# Mutating a minibinder against a bacterial PrcB C-terminal domain

The site on this bacterial PrcB C-terminal domain-containing protein posed a mixed chemical problem. It was built mostly from β-strands, whose backbone groups need well-aligned hydrogen-bond partners, and it placed hydrophobic side chains close to charged ones. A 72-residue minibinder had to accommodate all of these at once. The structures and binding effects described here were computed, not measured, and remain predictions however plausible they look.

Target sequence: MEKQYLLVAEQMIFRNNRLTAINIWDQLTAIHSPAKFNFDLAFICGPSWQPGEYDLKFKIKAVTTGEEFEVGAIKVKITSEQSVFNAIASNVNIAMGEESGNVIFIVERDGQEIYSREYPVVYFYKIKQESQEAQEPVEA

Starting binder: HRPEKSFNLVRTNEGSVLFLVDERGKATPLATASLDPDAPHGVRLDELTEIPGFTAEDYAQARRHARRVLER

Backbone model:
Amino acid sequence: MEKQYLLVAEQMIFRNNRLTAINIWDQLTAIHSPAKFNFDLAFICGPSWQPGEYDLKFKIKAVTTGEEFEVGAIKVKITSEQSVFNAIASNVNIAMGEESGNVIFIVERDGQEIYSREYPVVYFYKIKQESQEAQEPVEA
Amino acid sequence: HRPEKSFNLVRTNEGSVLFLVDERGKATPLATASLDPDAPHGVRLDELTEIPGFTAEDYAQARRHARRVLER
């Protein structure tokens, strides 16, 4: 059975085939909209993948607009001797605003979506508090 | 004078790919990258994609970015 998950963090360090994730996020947070978000991603795959070569692609999708684009890609090789791997994208930068909504991180393998996870995008300061925002957003 | 370019790097234990990143965050592959003390800025680039308008300074920036990531 395949076992896989994605981490978002301020920094990933990869030494001696070991991953350290520094300040793992559970949401994207900025002071004001719009904002640029800078982070590292890791996709960790367990020992369940069959040996072979796979094309991995990392994508971002803005939930509200549906806009989707690639933020990285790499070919990985799985052997009988090396069935666990980390694929790490460093210095991912994306521009988001309130109109974009939340973000979905998508991982494709050979063109097939194999993982996705939605992250809240939260802005601390309300720029327009006057008449049209009668209530604060519910935080996740 | 030229605007600075932005780059990211995707890696595994077996290799890495360097990308050019636009203002939105969309990544376009630029080269495979590896540490090599005999290469410019300590980084060897293979399968380099020529990008119209890129200068030697742009490729040097790309190599420095890759080195910083690959060393950590």

In the starting model, binder strand 1 paired with target I88 and S90, strand 2 lay over target G72–I74, and strand 3 paired with target E70. Mutations always refer to the binder, and each trial was compared with the parent, the best design up to that point.

## 1. E14→L and A27→I

Modeling suggested that E14→L with A27→I greatly loosened binding. In the parent, loop residue E14 had only grazed target K77 and Q82, while A27 in strand 3 had paired with the backbone of target E70 and rested against V71. The variant could not be placed reliably. A branched isoleucine may have crowded the strand pairing, or leucine may have suited the polar loop site poorly.

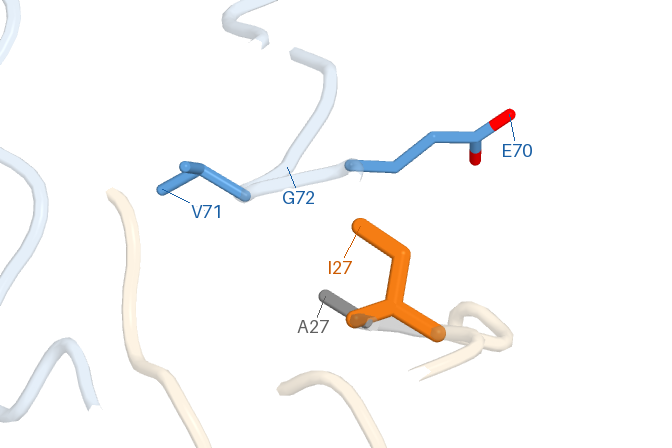
A27→I near target E70, V71 and G72, with the old side chain gray, the new one orange and target residues blue. Dashes in these pictures mark polar contacts in a single prediction; the text follows the consensus of the predictions, so the two can differ.

## 2. E14→T and S16→N

E14→T with S16→N was expected to lower affinity sharply. E14 had been peripheral, and S16 in strand 2 had only brushed target I74. No dependable complex emerged, and such faint original contacts did not explain why.

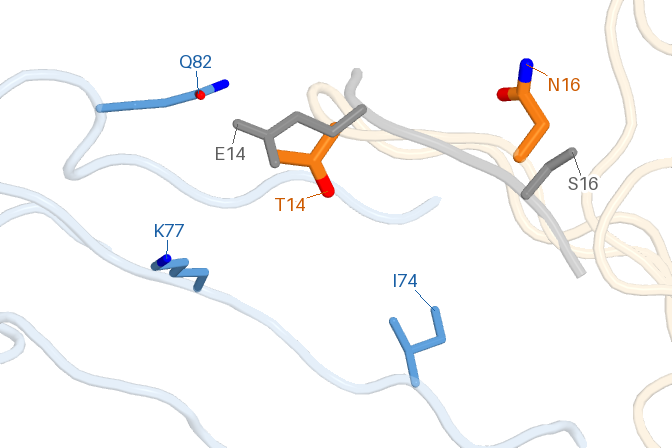
E14→T and S16→N with target I74, K77 and Q82.

## 3. R24→G and H65→Y

R24→G with H65→Y seemed, in the model, to diminish affinity. Loop residue R24 had lain against target E67 and F69, formed a salt bridge with E67 and hydrogen-bonded to the backbone of A95. Glycine kept none of this. On the helix, Y65 retained the histidine's contact with target N91 and added a hydrogen bond to the S90 backbone. The binder shifted, gaining backbone bonds to target E70 but losing strand 1 contacts with N91 and F58. Removing the arginine anchor was a plausible cause.

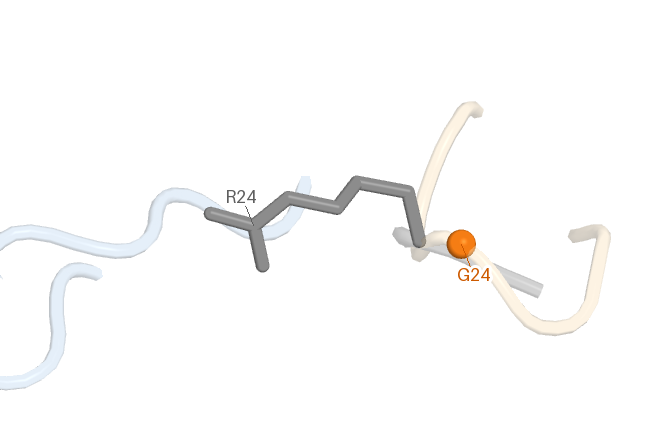
R24→G, with the old binder laid onto the new pose and no target residue close enough to draw.

## 4. F7→M and L9→Y

With F7→M and L9→Y applied, the predicted interaction weakened drastically. Both strand 1 positions had bonded through their backbones, F7 to target N91 and L9 to target S90. The variant found no convincing position on the target. The side chains may have mattered indirectly, by holding the strand in shape.

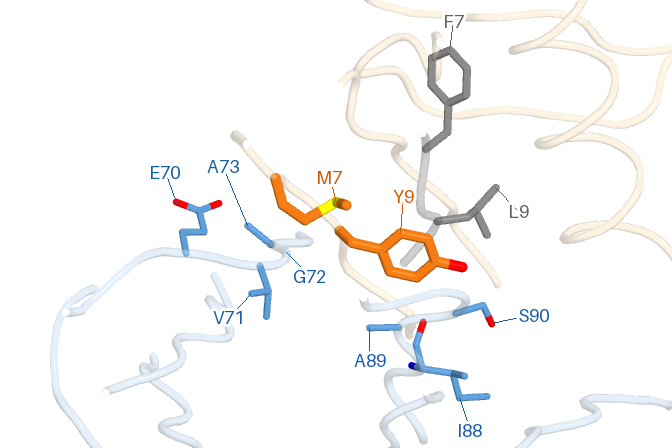
F7→M and L9→Y laid onto the parent's pose, with target E70–A73 and I88–S90.

## 5. E14→Q and K26→R

Checked in silico, E14→Q with K26→R looked like an upgrade. Unlike the glutamate, Q14 settled against target K77 and hydrogen-bonded to its backbone, as an amide donor can. In strand 3, R26 kept the lysine's contact with target F69 and added a salt bridge to E67, probably helped by its longer reach. Binder N13 also gained contact with target N17. Either mutation could have supplied the benefit, and both were carried forward.

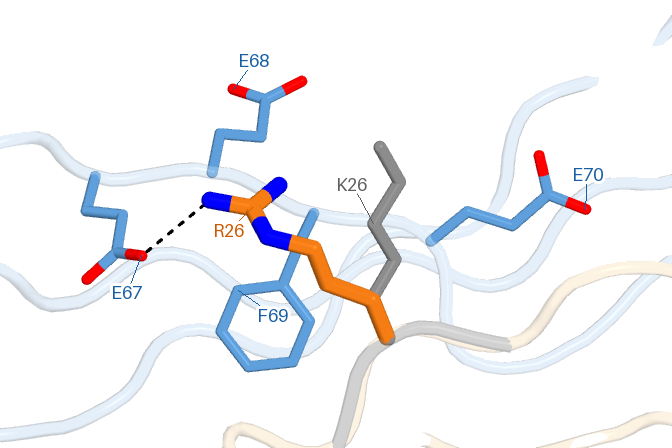
K26→R beside target E67–E70.

## 6. F7→H and E71→Y

The F7→H, E71→Y variant was predicted to bind far more weakly than the parent. H7 preserved the backbone bond to target N91, but Y71 lost the one that helix residue E71 had made to target R15. The binder moved, separating its R24 from target E67 and its N8 from target N91. The damage thus extended well beyond the mutated positions.

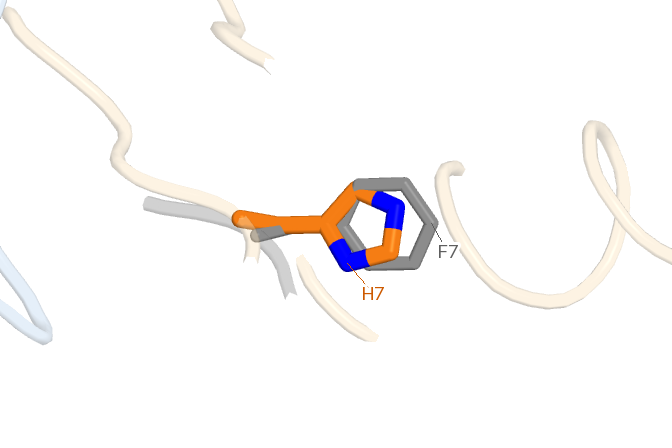
F7→H, with no target residue close enough to draw.

## 7. R26→H and A27→P

The modeled complex suggested that R26→H with A27→P loosened binding. The shorter, mostly neutral histidine gave up the arginine's contacts with target E67 and F69. P27 still touched target E70 and V71, but the backbone pairing with E70 vanished, consistent with proline having no amide hydrogen to donate. Binder R24 lost its salt bridge to target E67 as well.

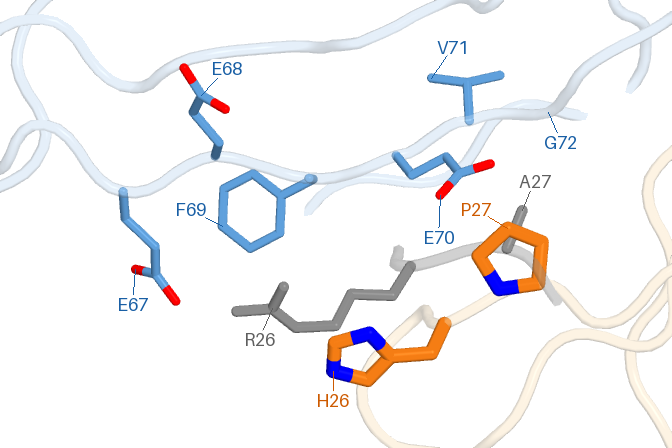
R26→H and A27→P along target E67–G72.

## 8. R24→V and E71→S

R24→V with E71→S was expected to lower affinity substantially. Valine barely reached target E68 and replaced none of the arginine's contacts, while S71 lost the backbone bond to target R15. Binder R72 also came unpaired from target F14, and new contacts with target F85 evidently did not compensate. As with glycine, a short, uncharged residue at position 24 appeared unable to hold the acidic patch.

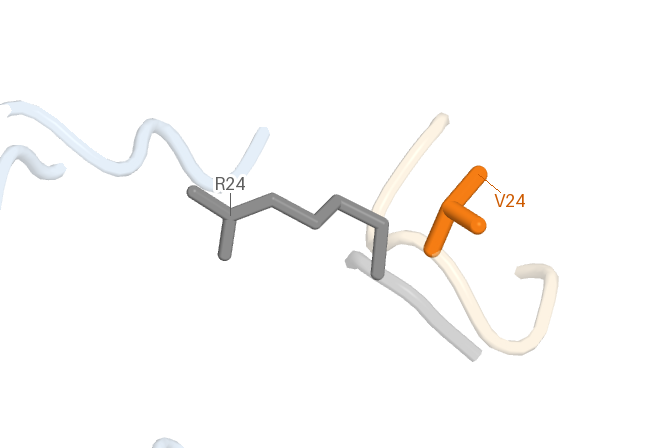
R24→V, with the old binder laid onto the new pose and no target residue close enough to draw.

## 9. Q14→R and F19→A

In the calculations, Q14→R with F19→A seemed to diminish affinity severely. R14 lay along target K77 and Q82 without the glutamine's hydrogen bond, bringing a positive charge near a lysine. In strand 2, alanine no longer covered target G72 and A73 as the phenylalanine had. Those small residues leave a flat surface that probably needs a ring to cover it. Binder N13 also lost touch with target F14 and N17.

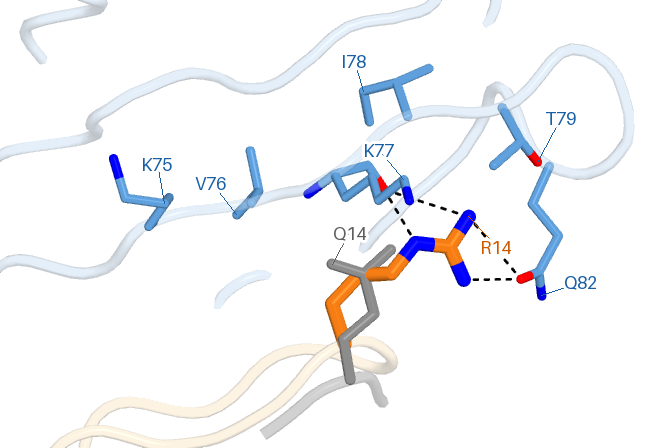
Q14→R beside target K75–T79 and Q82.

## 10. S16→A and F19→H

Once S16→A and F19→H were applied, the computed interaction strengthened. A16, like the serine, only skimmed target I74. H19 still covered target G72 and A73, and added a hydrogen bond to the A73 backbone. A flat ring with polar nitrogens suited this exposed strand and was the likelier source of the gain, though it was not tested alone. Both mutations joined the parent.

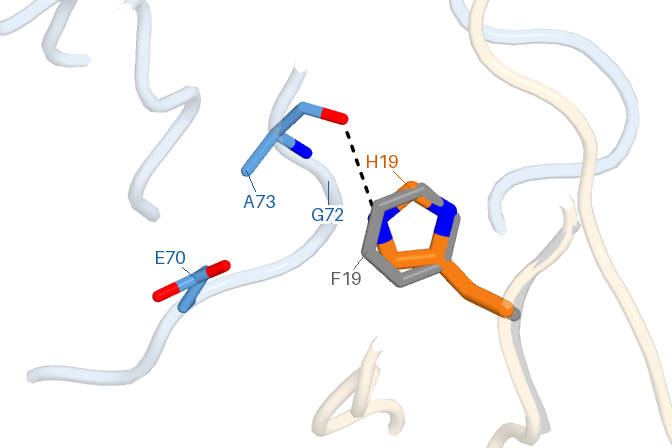
F19→H over target E70, G72 and A73.

## 11. L9→R and Q14→Y

Evaluated computationally, L9→R with Q14→Y looked like a major downgrade. R9 kept the backbone pairing with target S90, and Y14 hydrogen-bonded to target Q82 as well as K77. However, binder N13 lost contact with target F14 and N17, and binder R11 lost its bond to the target M12 backbone. Either larger side chain may have disturbed strand 1 and the loop after it.

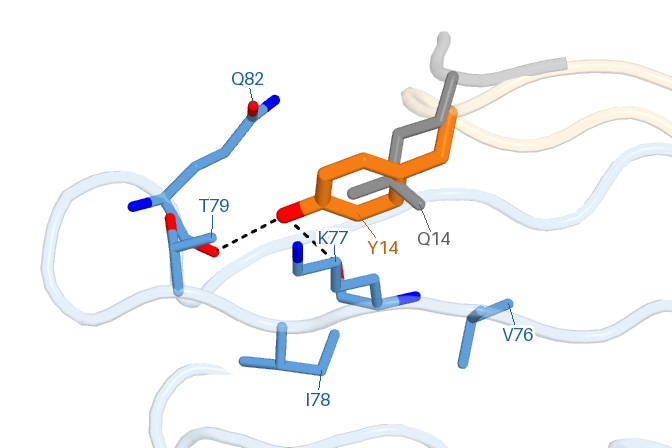
Q14→Y beside target V76–T79 and Q82.

## 12. S6→Q and H65→Q

In the S6→Q, H65→Q variant, predicted binding was stronger than in the parent. Loop residue S6 had made no lasting contact, and Q6 only just reached target N93. Q65 touched target N91 more lightly than the histidine had. These contacts did not account for the improvement, but both mutations were kept.

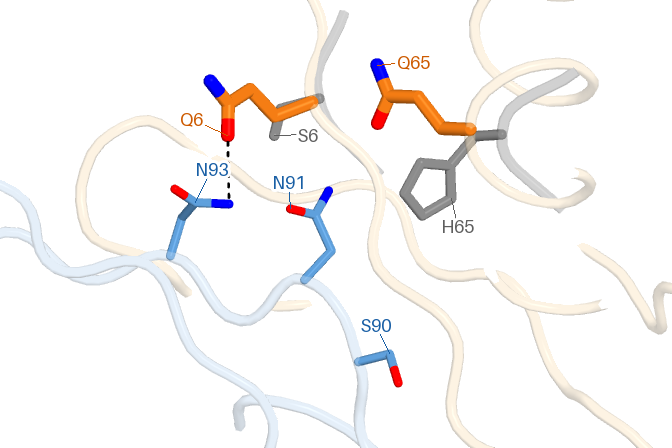
S6→Q and H65→Q near target S90, N91 and N93.

## 13. E4→P and Q61→N

Modeling suggested that E4→P with Q61→N left binding essentially unchanged. Neither the N-terminal loop position nor the helix position engaged the target steadily, before or after, which fitted their tolerance. The parent was retained.

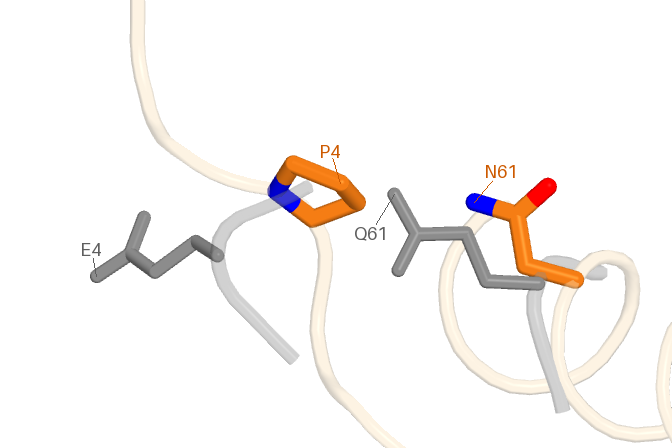
E4→P and Q61→N, with no target residue close enough to draw.

## 14. L9→F and V69→Y

L9→F with V69→Y was expected to reduce affinity. F9 maintained the pairing with target S90, and Y69 extended the valine's contact from S90 to N91. Nearby, binder E71 lost its bond to target R15 and binder R72 its bond to target S90. The extra aromatic bulk may have displaced the end of the helix.

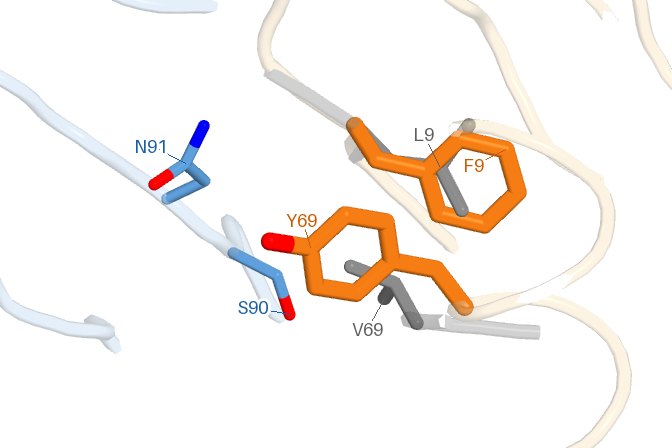
L9→F and V69→Y near target S90 and N91.

## 15. N8→Y and G25→W

N8→Y with G25→W seemed to diminish modeled affinity greatly. N8 had hydrogen-bonded to the target V71 backbone and touched N91. Tyrosine spread across target F69, V71, N91 and V92 and bonded to the N93 backbone instead. In strand 3, W25 leaned on target F69, where glycine had lightly approached both neighboring target strands. Bonds from binder F7, R11 and N13 were lost, suggesting that the large rings pushed strand 1 out of place.

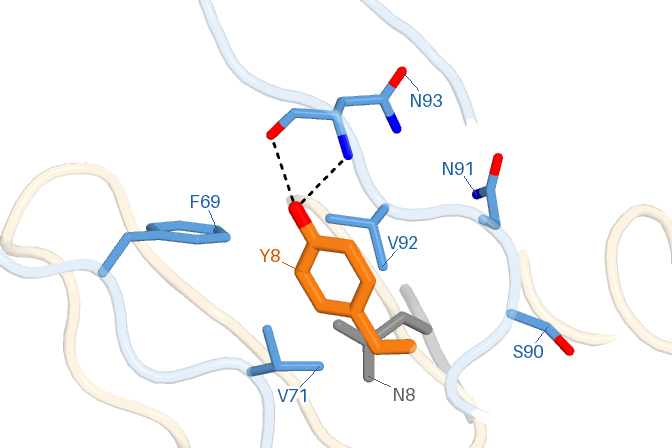
N8→Y among target F69, V71 and S90–N93.

## 16. N13→A and Q14→E

With N13→A and Q14→E applied, predicted binding stayed about the same. A13 lost the hydrogen bond to target Q82 and only brushed F14, N17 and N86, while E14 lost the bond to target K77. These loop bonds therefore appeared dispensable, which hinted that R26 had mattered more than Q14 in trial 5. The parent stayed.

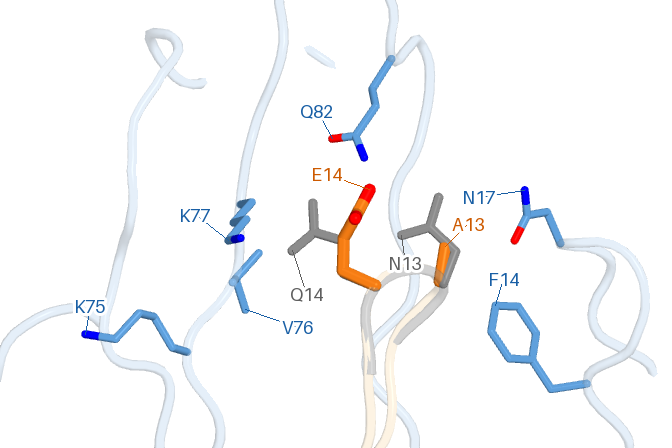
N13→A and Q14→E with target F14, N17, K75–K77 and Q82.

## 17. E23→Q and R72→I

Tested in silico, E23→Q with R72→I looked like an even trade. Loop position 23 remained marginal, near target A95 and now K36. The terminal isoleucine gave up the arginine's salt bridge to target D40 and hydrogen bond to S90. It kept the Q11 contact and the backbone pairing with target F14, and added hydrophobic contact with target I13 that may have offset the losses. Neither mutation was adopted.

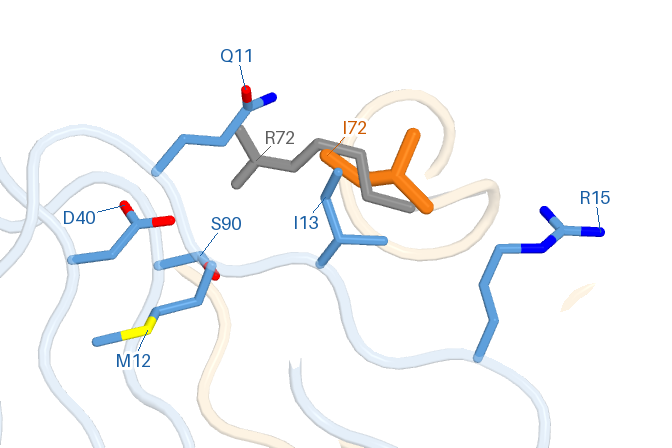
R72→I with target Q11–I13, R15, D40 and S90.

## The best design and what the target favors

The best design came from trial 12 and carried S6→Q, E14→Q, S16→A, F19→H, K26→R and H65→Q. It was predicted to bind far better than the starting binder, with a confidently modeled interface.

Final binder: HRPEKQFNLVRTNQGAVLHLVDERGRATPLATASLDPDAPHGVRLDELTEIPGFTAEDYAQARRQARRVLER

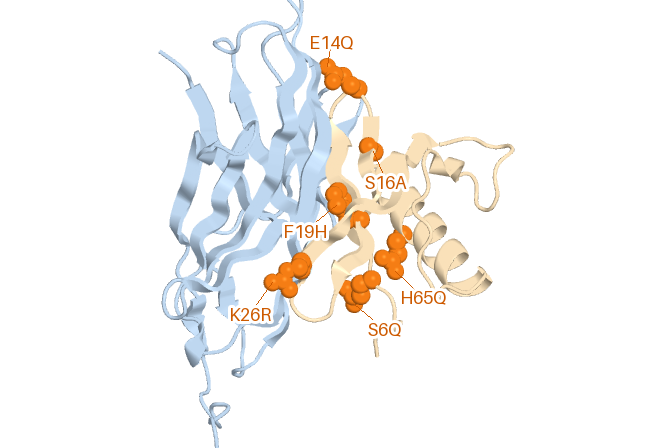
The final complex, with the target pale blue, the binder pale orange and side chains that differ from the start as orange spheres.

The predictions favored preserving backbone pairing, from binder L9, R11, A27 and R72 to target S90, I88, E70 and F14 respectively. Compact side chains at binder V10, T12 and V17 covered the hydrophobic patch around target I74, although they were never varied. The best designs had arginines at 24 and 26 facing target E67 and F69, and a ring at 19, preferably histidine, over target G72 and A73. Position 14 accepted glutamine or glutamate, and position 72 arginine or isoleucine.

Because mutations came in pairs, the warnings apply less firmly to any single position. The predictions disfavored shortening R24 or F19, placing proline or isoleucine at 27, replacing F7, L9 or E71, and adding large aromatics at 8, 25 or 69. Extra local contacts were of little predicted value when the rest of the interface slipped.